# Replacing interface residues in a minibinder for phosphopantetheine adenylyltransferase

The starting design was a 74-residue minibinder that lay against phosphopantetheine adenylyltransferase from Entomoplasmataceae, using its first helix, the following loop and its third helix. All structures and effects on binding were computed, not measured.

Target sequence: MKKAIYPGSFDPIHEGHVNIIEKASKLFDEVHVIISLNINKNNTLNSNERKELVLSKIKHLTNVFVDINESILTTEQAKKLNAKYLIRGLRSQDDFNYEVQYYDGIKALDDNLEIVYFISDEEKRTLSSSILKEIEHFKKRE

Starting binder sequence: SLSLPVARQALLDFLEDDPEEADPDALEAALNYADAAAEQYAGTTDPADKRIIRVIRSTVRLLRRVLRRIRARQ

A model of the two together, with the target as the first chain:
């Protein structure tokens, strides 16, 4: 059985994230989306709100599960789930230097965890969580 | 006592999202913790600890540049 985790803040989840989850769901027996600590300056959603949004976007996928992890190492969460794979997304070559550091960081904690990178489809790369938060901010609501 | 795995995870949290959108005060706190943890264990002979320290220091160099960019925009 091939299990993968997909960790992120998902604050909020966007079409790029959904595209990667869909691709991963075709390759792995189980995909575990892990809602992690959100440390961005525009954090407006708590972990339960983020989990509910992810569930609403992936309800068409029968092998995708959602858990919250704000308390343990990412590599420990993978071990608890007996997941040998970790999913990452790539949007641009500017992200590559960050992803090399991410890869090295994971491997330093657990060298047996395999990291699989997906590139989201071109039309799904233009929105990000920060852009969505800015759009909501400019709608001028209380 | 400081923890190398905790320091590494704190840096990973920023790398998992968009580092350029980080809260600069939170990022600086994580970087200071990671530097202190690397320094506390700098004398280690454990190869696993040496590997974590090397990776922490590489990531700190990258993310301190990010922190400078974020603060220059403000």
């Amino acid at each position: 059985m091939k299990k993968a985790i997909y960790p992120g803040s998902f604050d909020p989840i966007h079409e790029g994230h959904v595209n990667i989850i869909e691709k991963a769901s075709k390759l792995f027996d189980e995909v575990h989306v892990i809602i992690s600590l959100n440390i961005n300056k525009n954090n407006t959603l708590n972990s339960n709100e983020r989990k509910e949004l992810v569930l609403s976007k992936i309800k068409h996928l029968t092998n995708v599960f959602v858990d919250i992890n704000e308390s343990i190492l990412t590599t420990e969460q993978a071990k608890k789930l007996n997941a040998k794979y970790l999913i990452r997304g790539l949007r641009s070559q500017d992200d590559f230097n960050y992803e090399v550091q991410y890869y090295d960081g994971i491997k330093a904690l657990d060298d047996n965890l395999e990291i699989v990178y997906f590139i989201s489809d071109e039309e799904k790369r233009t929105l990000s969580s920060s852009i969505l938060k800015e759009i909501e901010h400019f709608k001028k609501r209380e | 006592s400081l923890s190398l795995p905790v320091a590494r995870q704190a840096l990973l949290d920023f790398l998992e999202d968009d580092p350029e959108e980080a809260d600069p005060d939170a990022l600086e706190a994580a970087l200071n913790y990671a530097d202190a943890a690397a320094e506390q264990y700098a004398g280690t002979t454990d190869p696993a600890d040496k590997r974590i320290i090397r990776v922490i220091r590489s990531t700190v160099r990258l993310l301190r540049r990010v922190l400078r960019r974020i603060r220059a925009r403000q």

In helix 1, binder Leu12 and Leu15 rested on the target helix spanning Tyr98 to Leu109, while binder Glu16 reached toward target Pro7 and Ser36. The loop met target Ser9, Lys41 and Tyr98, and helix 3 ran along the target from Tyr98 to Asp111.

## Trial 1: E16D

Binder Glu16, which touched target Pro7 and hydrogen-bonded to Ser36, Thr74 and Tyr102, was shortened to aspartate. With E16D, the predicted affinity fell. Asp16 kept a backbone hydrogen bond to target Arg88 but traded its other partners for Gly8 and the backbone of Ser9. It was probably too short to span the site.

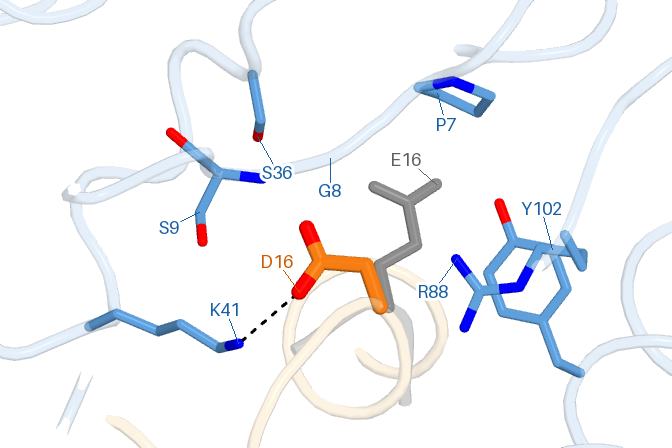
E16D, with the old side chain gray, the new one orange and target residues, including Ser9, Ser36 and Tyr102, blue. Only one of the repeated predictions is pictured each time, with dashes for its possible hydrogen bonds; the description keeps to bonds found in a majority of the models.

## Trial 2: S58R

In helix 3, binder Ser58, a hydrogen-bond partner of target Gln101, became arginine. This reduced predicted binding. Arg58 formed a salt bridge with target Asp104, but the serine's bond to Gln101 disappeared, as did one from the backbone of binder Thr59. The charge pair apparently could not compensate.

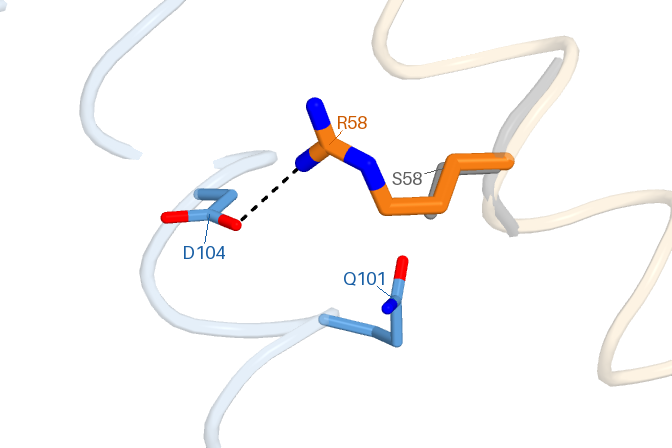
S58R beside target Gln101 and Asp104.

## Trial 3: F14W/P19M

Binder Phe14, against target Ile39, became tryptophan, and binder Pro19, a loop residue against target Tyr98, became methionine. The modelled interaction was strongly disfavoured, and the binder could not be placed reliably. Extra bulk or a looser loop may have been responsible, but the two were not tested separately.

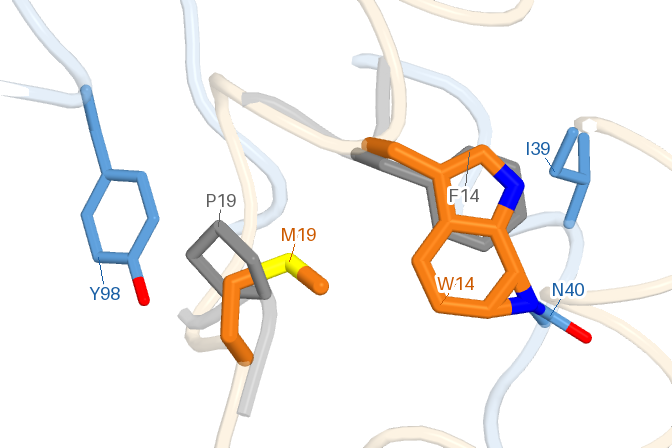
F14W/P19M with target Ile39, Asn40 and Tyr98.

## Trial 4: E16Q

Binder Glu16, bonded to target Ser36, Thr74 and Tyr102, became glutamine, which is similar in length but uncharged. Predicted affinity rose. Gln16 lay against target Pro7 and Gly8 and kept the backbone bond to Arg88, though not the side-chain bonds. Binder Asp13, Arg51 and Val55 gained contacts with target Ile39, Lys107 and Ala108, respectively. The binder may have settled differently, but the contacts gave no clear cause. E16Q was carried forward as the best design so far.

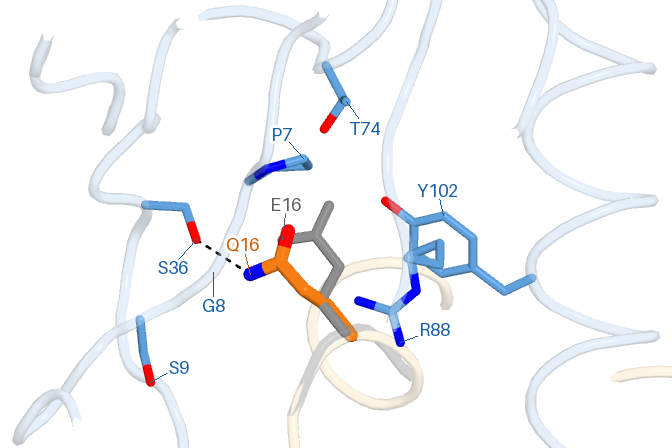
E16Q among target Pro7, Gly8, Ser36 and Arg88.

## Trial 5: S58A/L62R

Binder Ser58, bonded to target Gln101, became alanine, while binder Leu62, one turn away against target Tyr98 and Gln101, became arginine. Relative to the best design so far, predicted binding was greatly reduced. Ala58 only grazed Gln101, and Arg62 lay on target Asn97 and Tyr98. Losing either the hydroxyl or the hydrophobic leucine could have contributed.

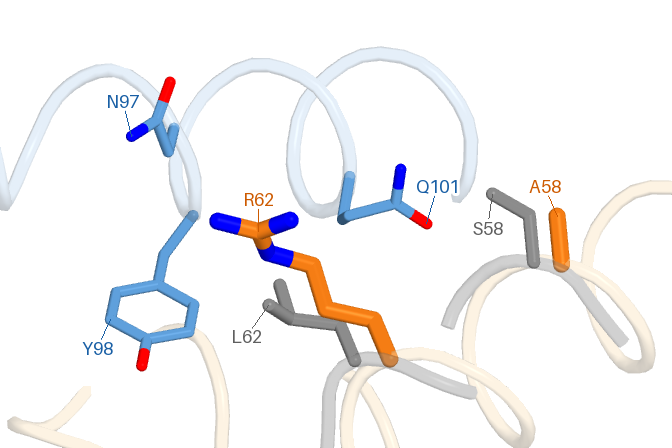
S58A/L62R facing target Asn97, Tyr98 and Gln101.

## Trial 6: Q16H/V55Y

Histidine replaced binder Gln16, beside target Pro7 and Gly8, and tyrosine replaced binder Val55, on target Asp104 and Ala108. The computed interaction was strongly disfavoured. His16 met target Pro7 and Tyr102, and Tyr55 spread across target Gln101, Asp104 and Gly105. Binder Arg8, however, lost target Gly105 and Leu109, suggesting that one or both rings displaced part of helix 1.

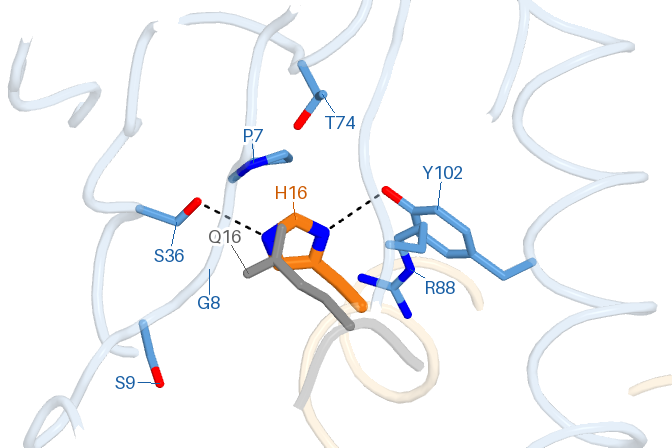
Q16H near target Pro7, Arg88 and Tyr102.

## Trial 7: Q16Y/A22P

Binder Gln16, on target Pro7 and Gly8, became tyrosine, and binder Ala22, which brushed target Asn40 and Lys41, became proline. Predicted affinity fell sharply, and no dependable arrangement of the complex emerged. The tyrosine may have crowded its site, or the proline may have distorted the loop.

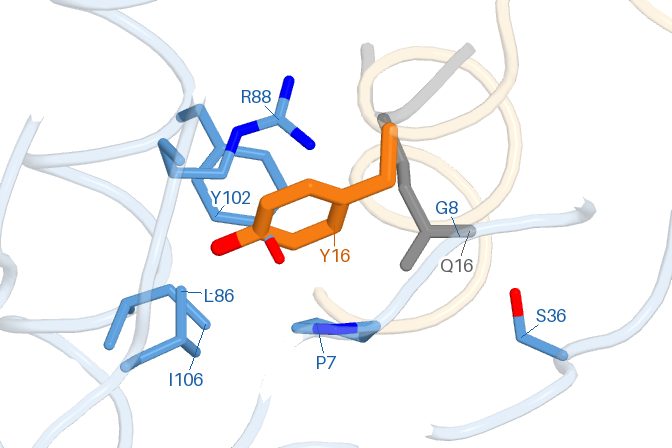
Q16Y, overlaid on the earlier design's pose, with target Pro7, Leu86, Tyr102 and Ile106.

## Trial 8: E21D

In the loop, binder Glu21, only loosely touching target Asn40, Lys41 and Ser130, was shortened to aspartate. This did essentially nothing to predicted binding. Asp21 hydrogen-bonded to Ser130 and, backbone to backbone, to Lys41. Such bonds may gain little where water competes for them, and the replacement was not kept.

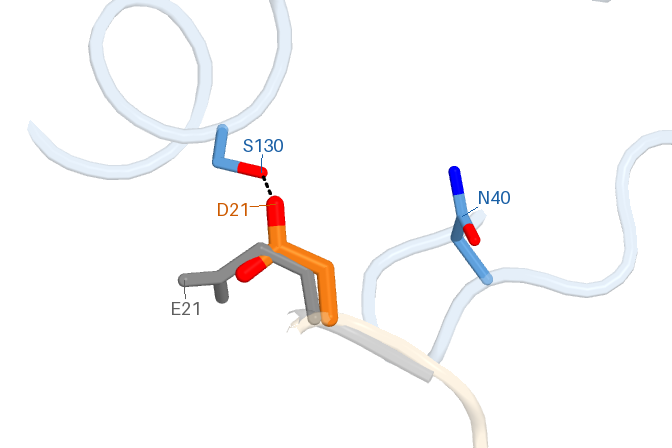
E21D with target Asn40 and Ser130.

## Trial 9: D13Y/D23S

Binder Asp13, in helix 1 against target Ile39, became tyrosine, and binder Asp23, against target Lys41, became serine. The modelled interaction was about the same. Tyr13 covered target Leu37 and Ile39, but Ser23 merely skimmed target Asn40, and binder Asp17 lost its bond to the backbone of target Ser9. Gains and losses perhaps cancelled, and neither replacement was retained.

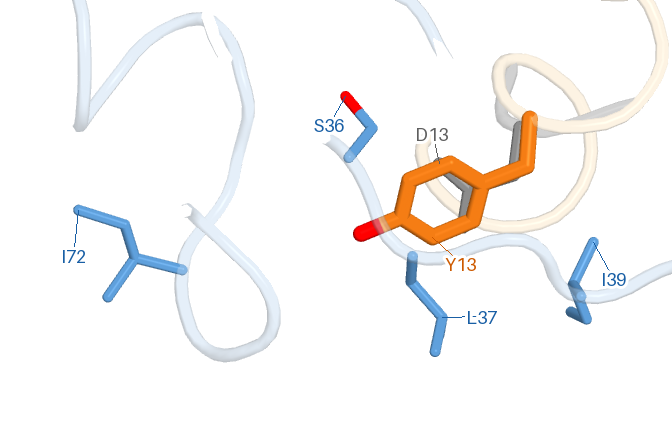
D13Y beside target Leu37, Ile39 and Ile72.

## Trial 10: L62R

Binder Leu62, against target Tyr98 and Gln101, became arginine, this time alone. Predicted affinity dropped steeply. Arg62 touched the same residues, so the likely cost was chemical: a charged group sat where a hydrophobic one had fitted. This replacement was enough to produce a large loss like that of trial 5.

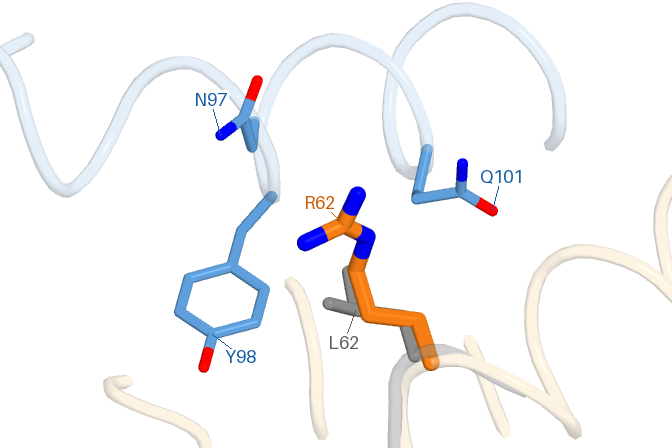
L62R against target Asn97, Tyr98 and Gln101.

## Trial 11: Q9L/L15W

Binder Gln9, which touched target Leu73 and hydrogen-bonded to Thr74, became leucine. Binder Leu15, nestled among target Tyr98, Gln101 and Tyr102, became tryptophan. The pair greatly reduced predicted binding and left the binder's position uncertain. Leucine cannot make side-chain hydrogen bonds, and tryptophan may have been too large, so either could have contributed.

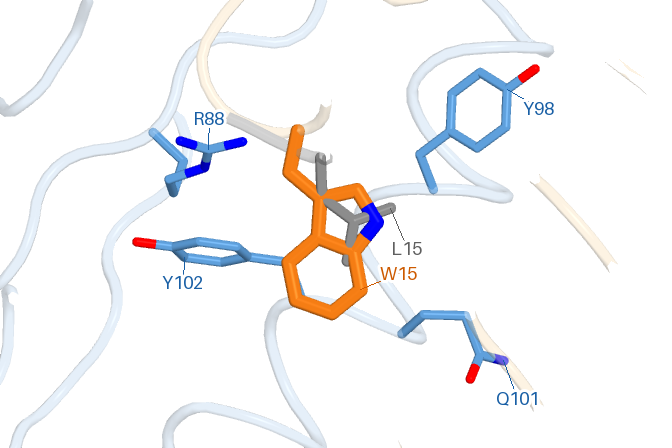
L15W among target Arg88, Tyr98, Gln101 and Tyr102.

## Trial 12: L15F/E21Q

Phenylalanine replaced binder Leu15, on target Tyr98, Gln101 and Tyr102, and glutamine replaced binder Glu21, near target Asn40, Lys41 and Ser130. The computed interaction was disfavoured. Phe15 kept the leucine's partners and Gln21 remained peripheral, but binder Gln16 lost target Pro7 and Arg88, and binder Asp17 lost the backbone of target Ser9. The ring may have nudged its neighbours, although its effect was not isolated.

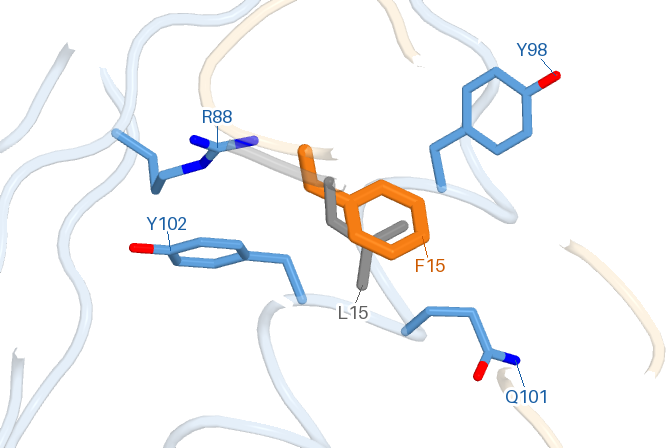
L15F with target Arg88, Tyr98, Gln101 and Tyr102.

## Trial 13: P5K

Early in helix 1, binder Pro5, which scarcely reached target Leu73 and Leu109, became lysine. Predicted affinity stayed about where it was. Lys5 rested on both leucines, but a flexible side chain at the interface's edge probably added little. Proline was retained.

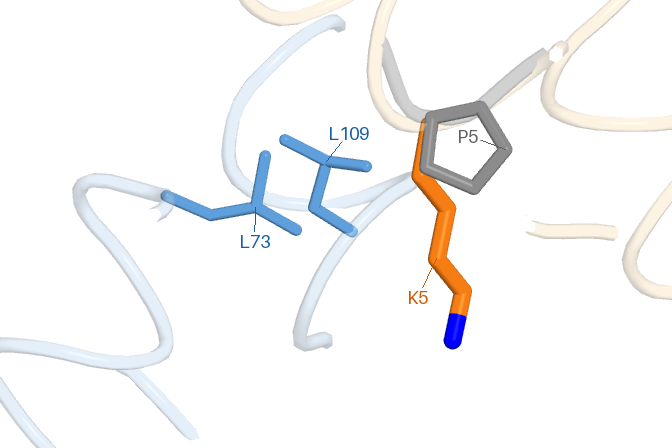
P5K near target Leu73 and Leu109.

## Trial 14: K50Q/T59I

In helix 3, binder Lys50, without a lasting target contact, became glutamine, and binder Thr59, hydrogen-bonded to target Gln101, became isoleucine. This reduced predicted binding. Gln50 also found no partner, while Ile59 only brushed target Gln101 and Gly105. Lost hydrogen bonding was the likelier cause, though K50Q could not be excluded.

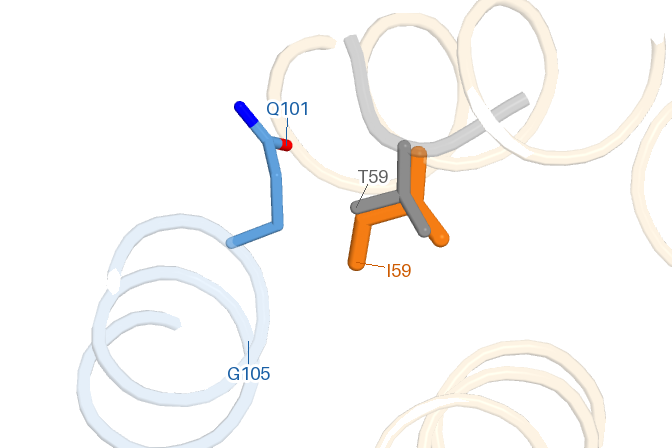
T59I opposite target Gln101 and Gly105.

## Trial 15: V6E

Binder Val6, in helix 1 with no consistent target contact, became glutamate. The modelled interaction was essentially unaffected. Glu6 just reached target Leu73, presumably leaving its charge in water, and was not carried forward.

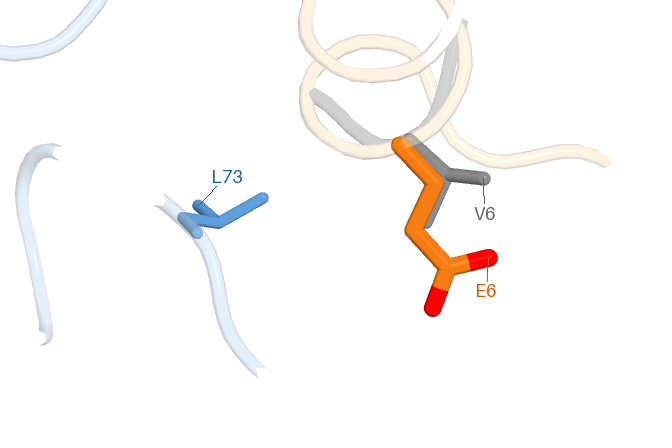
V6E near target Leu73.

## Trial 16: L15V

Binder Leu15, against target Tyr98, Gln101 and Tyr102, was trimmed to valine. Predicted affinity held roughly steady. Val15 kept the same partners, suggesting that a smaller aliphatic group sufficed here. The best design so far kept its leucine.

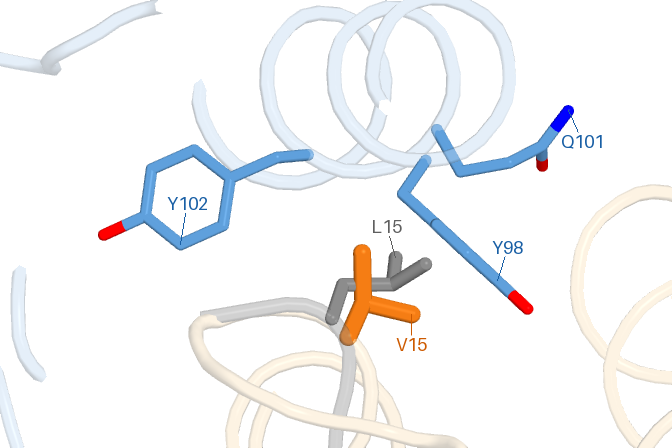
L15V among target Tyr98, Gln101 and Tyr102.

## Trial 17: R8L/D13L

In helix 1, binder Arg8, on target Gly105 and Leu109, and binder Asp13, on target Ile39, both became leucine. The pair improved predicted binding. Leu8 kept the arginine's partners, and Leu13 covered target Leu37 as well as Ile39. Both patches are nonpolar and plausibly suited leucine better than charged side chains. Neither replacement could be credited alone, especially as Tyr13 had reached the same residues in trial 9 without a net gain. Both were carried forward alongside E16Q.

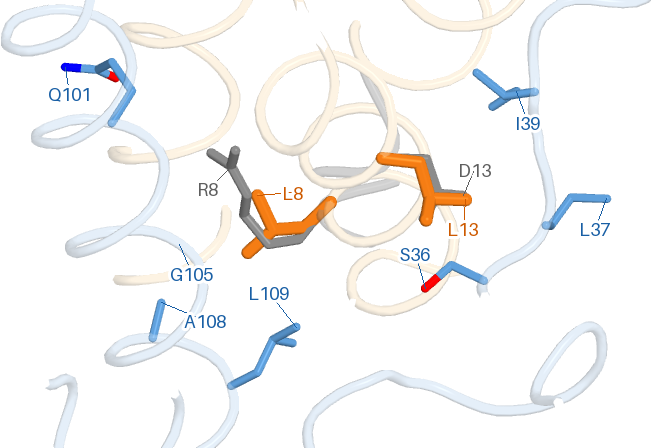
R8L/D13L with target Leu37, Ile39, Gly105 and Leu109.

## Trial 18: A48D

Binder Ala48, in helix 3 with no stable target contact, became aspartate. The computed interaction was essentially unaffected. Asp48 likewise had no partner, probably lying too far from the target to matter, and was not kept.

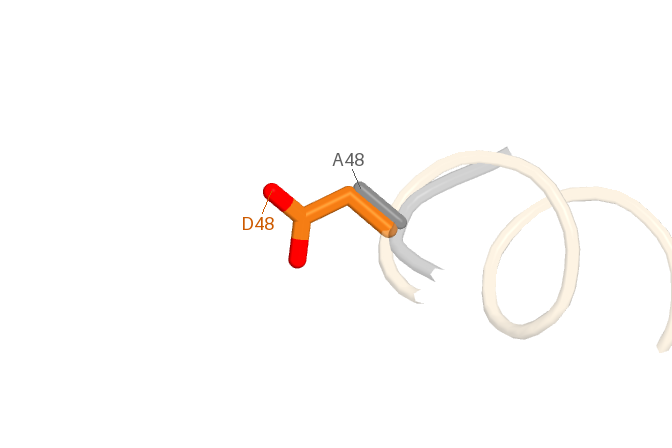
A48D, with no target residue close enough to be drawn.

## Trial 19: Q16E

Binder Gln16, now touching target Pro7 and Gly8 and bonded to Ser36 and Arg88, was returned to glutamate. Predicted affinity stayed about level. Glu16 kept those contacts and added packing and a hydrogen bond with target Tyr102. Glutamine was retained, but its advantage in trial 4 seemed to depend on the surrounding sequence, since the site now accepted either residue.

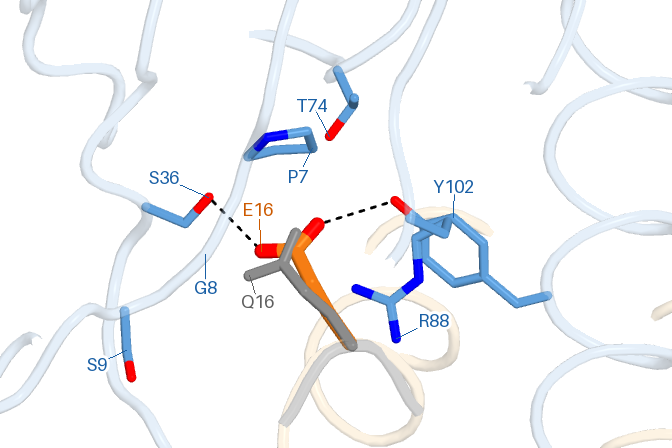
Q16E among target Pro7, Gly8, Ser36 and Tyr102.

## The final design: R8L/D13L/E16Q

The best design overall carried three replacements, all in helix 1. It was predicted to bind far better than the starting design, and its interface was modelled with confidence.

Final binder sequence: SLSLPVALQALLLFLQDDPEEADPDALEAALNYADAAAEQYAGTTDPADKRIIRVIRSTVRLLRRVLRRIRARQ

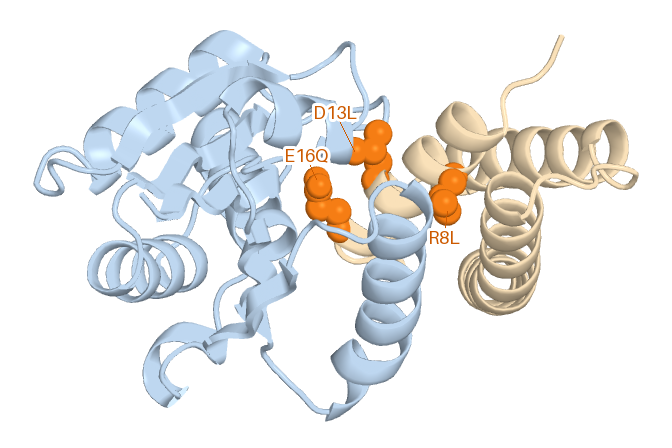
The final complex, with the target pale blue, the binder pale orange and the side chains changed by R8L/D13L/E16Q as orange spheres.

## What this target wants from a binder

The predictions favoured moderately sized hydrophobic side chains along binder helix 1. Leu8 covered target Gly105 and Leu109, and Leu13 covered target Leu37 and Ile39, a benefit seen only as a pair. Binder Leu12, never varied, lay on target Tyr102, Gly105 and Ile106. Position 15 accepted leucine or valine. Position 16, beside target Pro7 and Ser36, preferred the reach of glutamine or glutamate to that of aspartate.

In helix 3, the predictions favoured leucine at position 62, against target Tyr98, and the small hydrogen-bonding residues Ser58 and Thr59, facing target Gln101. The replacements tried alone at peripheral binder positions 5, 6, 21 and 48 made little difference, even when they added contacts.

The clearest choices to avoid, by these predictions, were arginine at binder position 62 or 58 and aspartate at 16. Aromatic rings at 15, 16 or 55, tryptophan at 14 and isoleucine at 59 also warranted caution, although each was tested only alongside another replacement.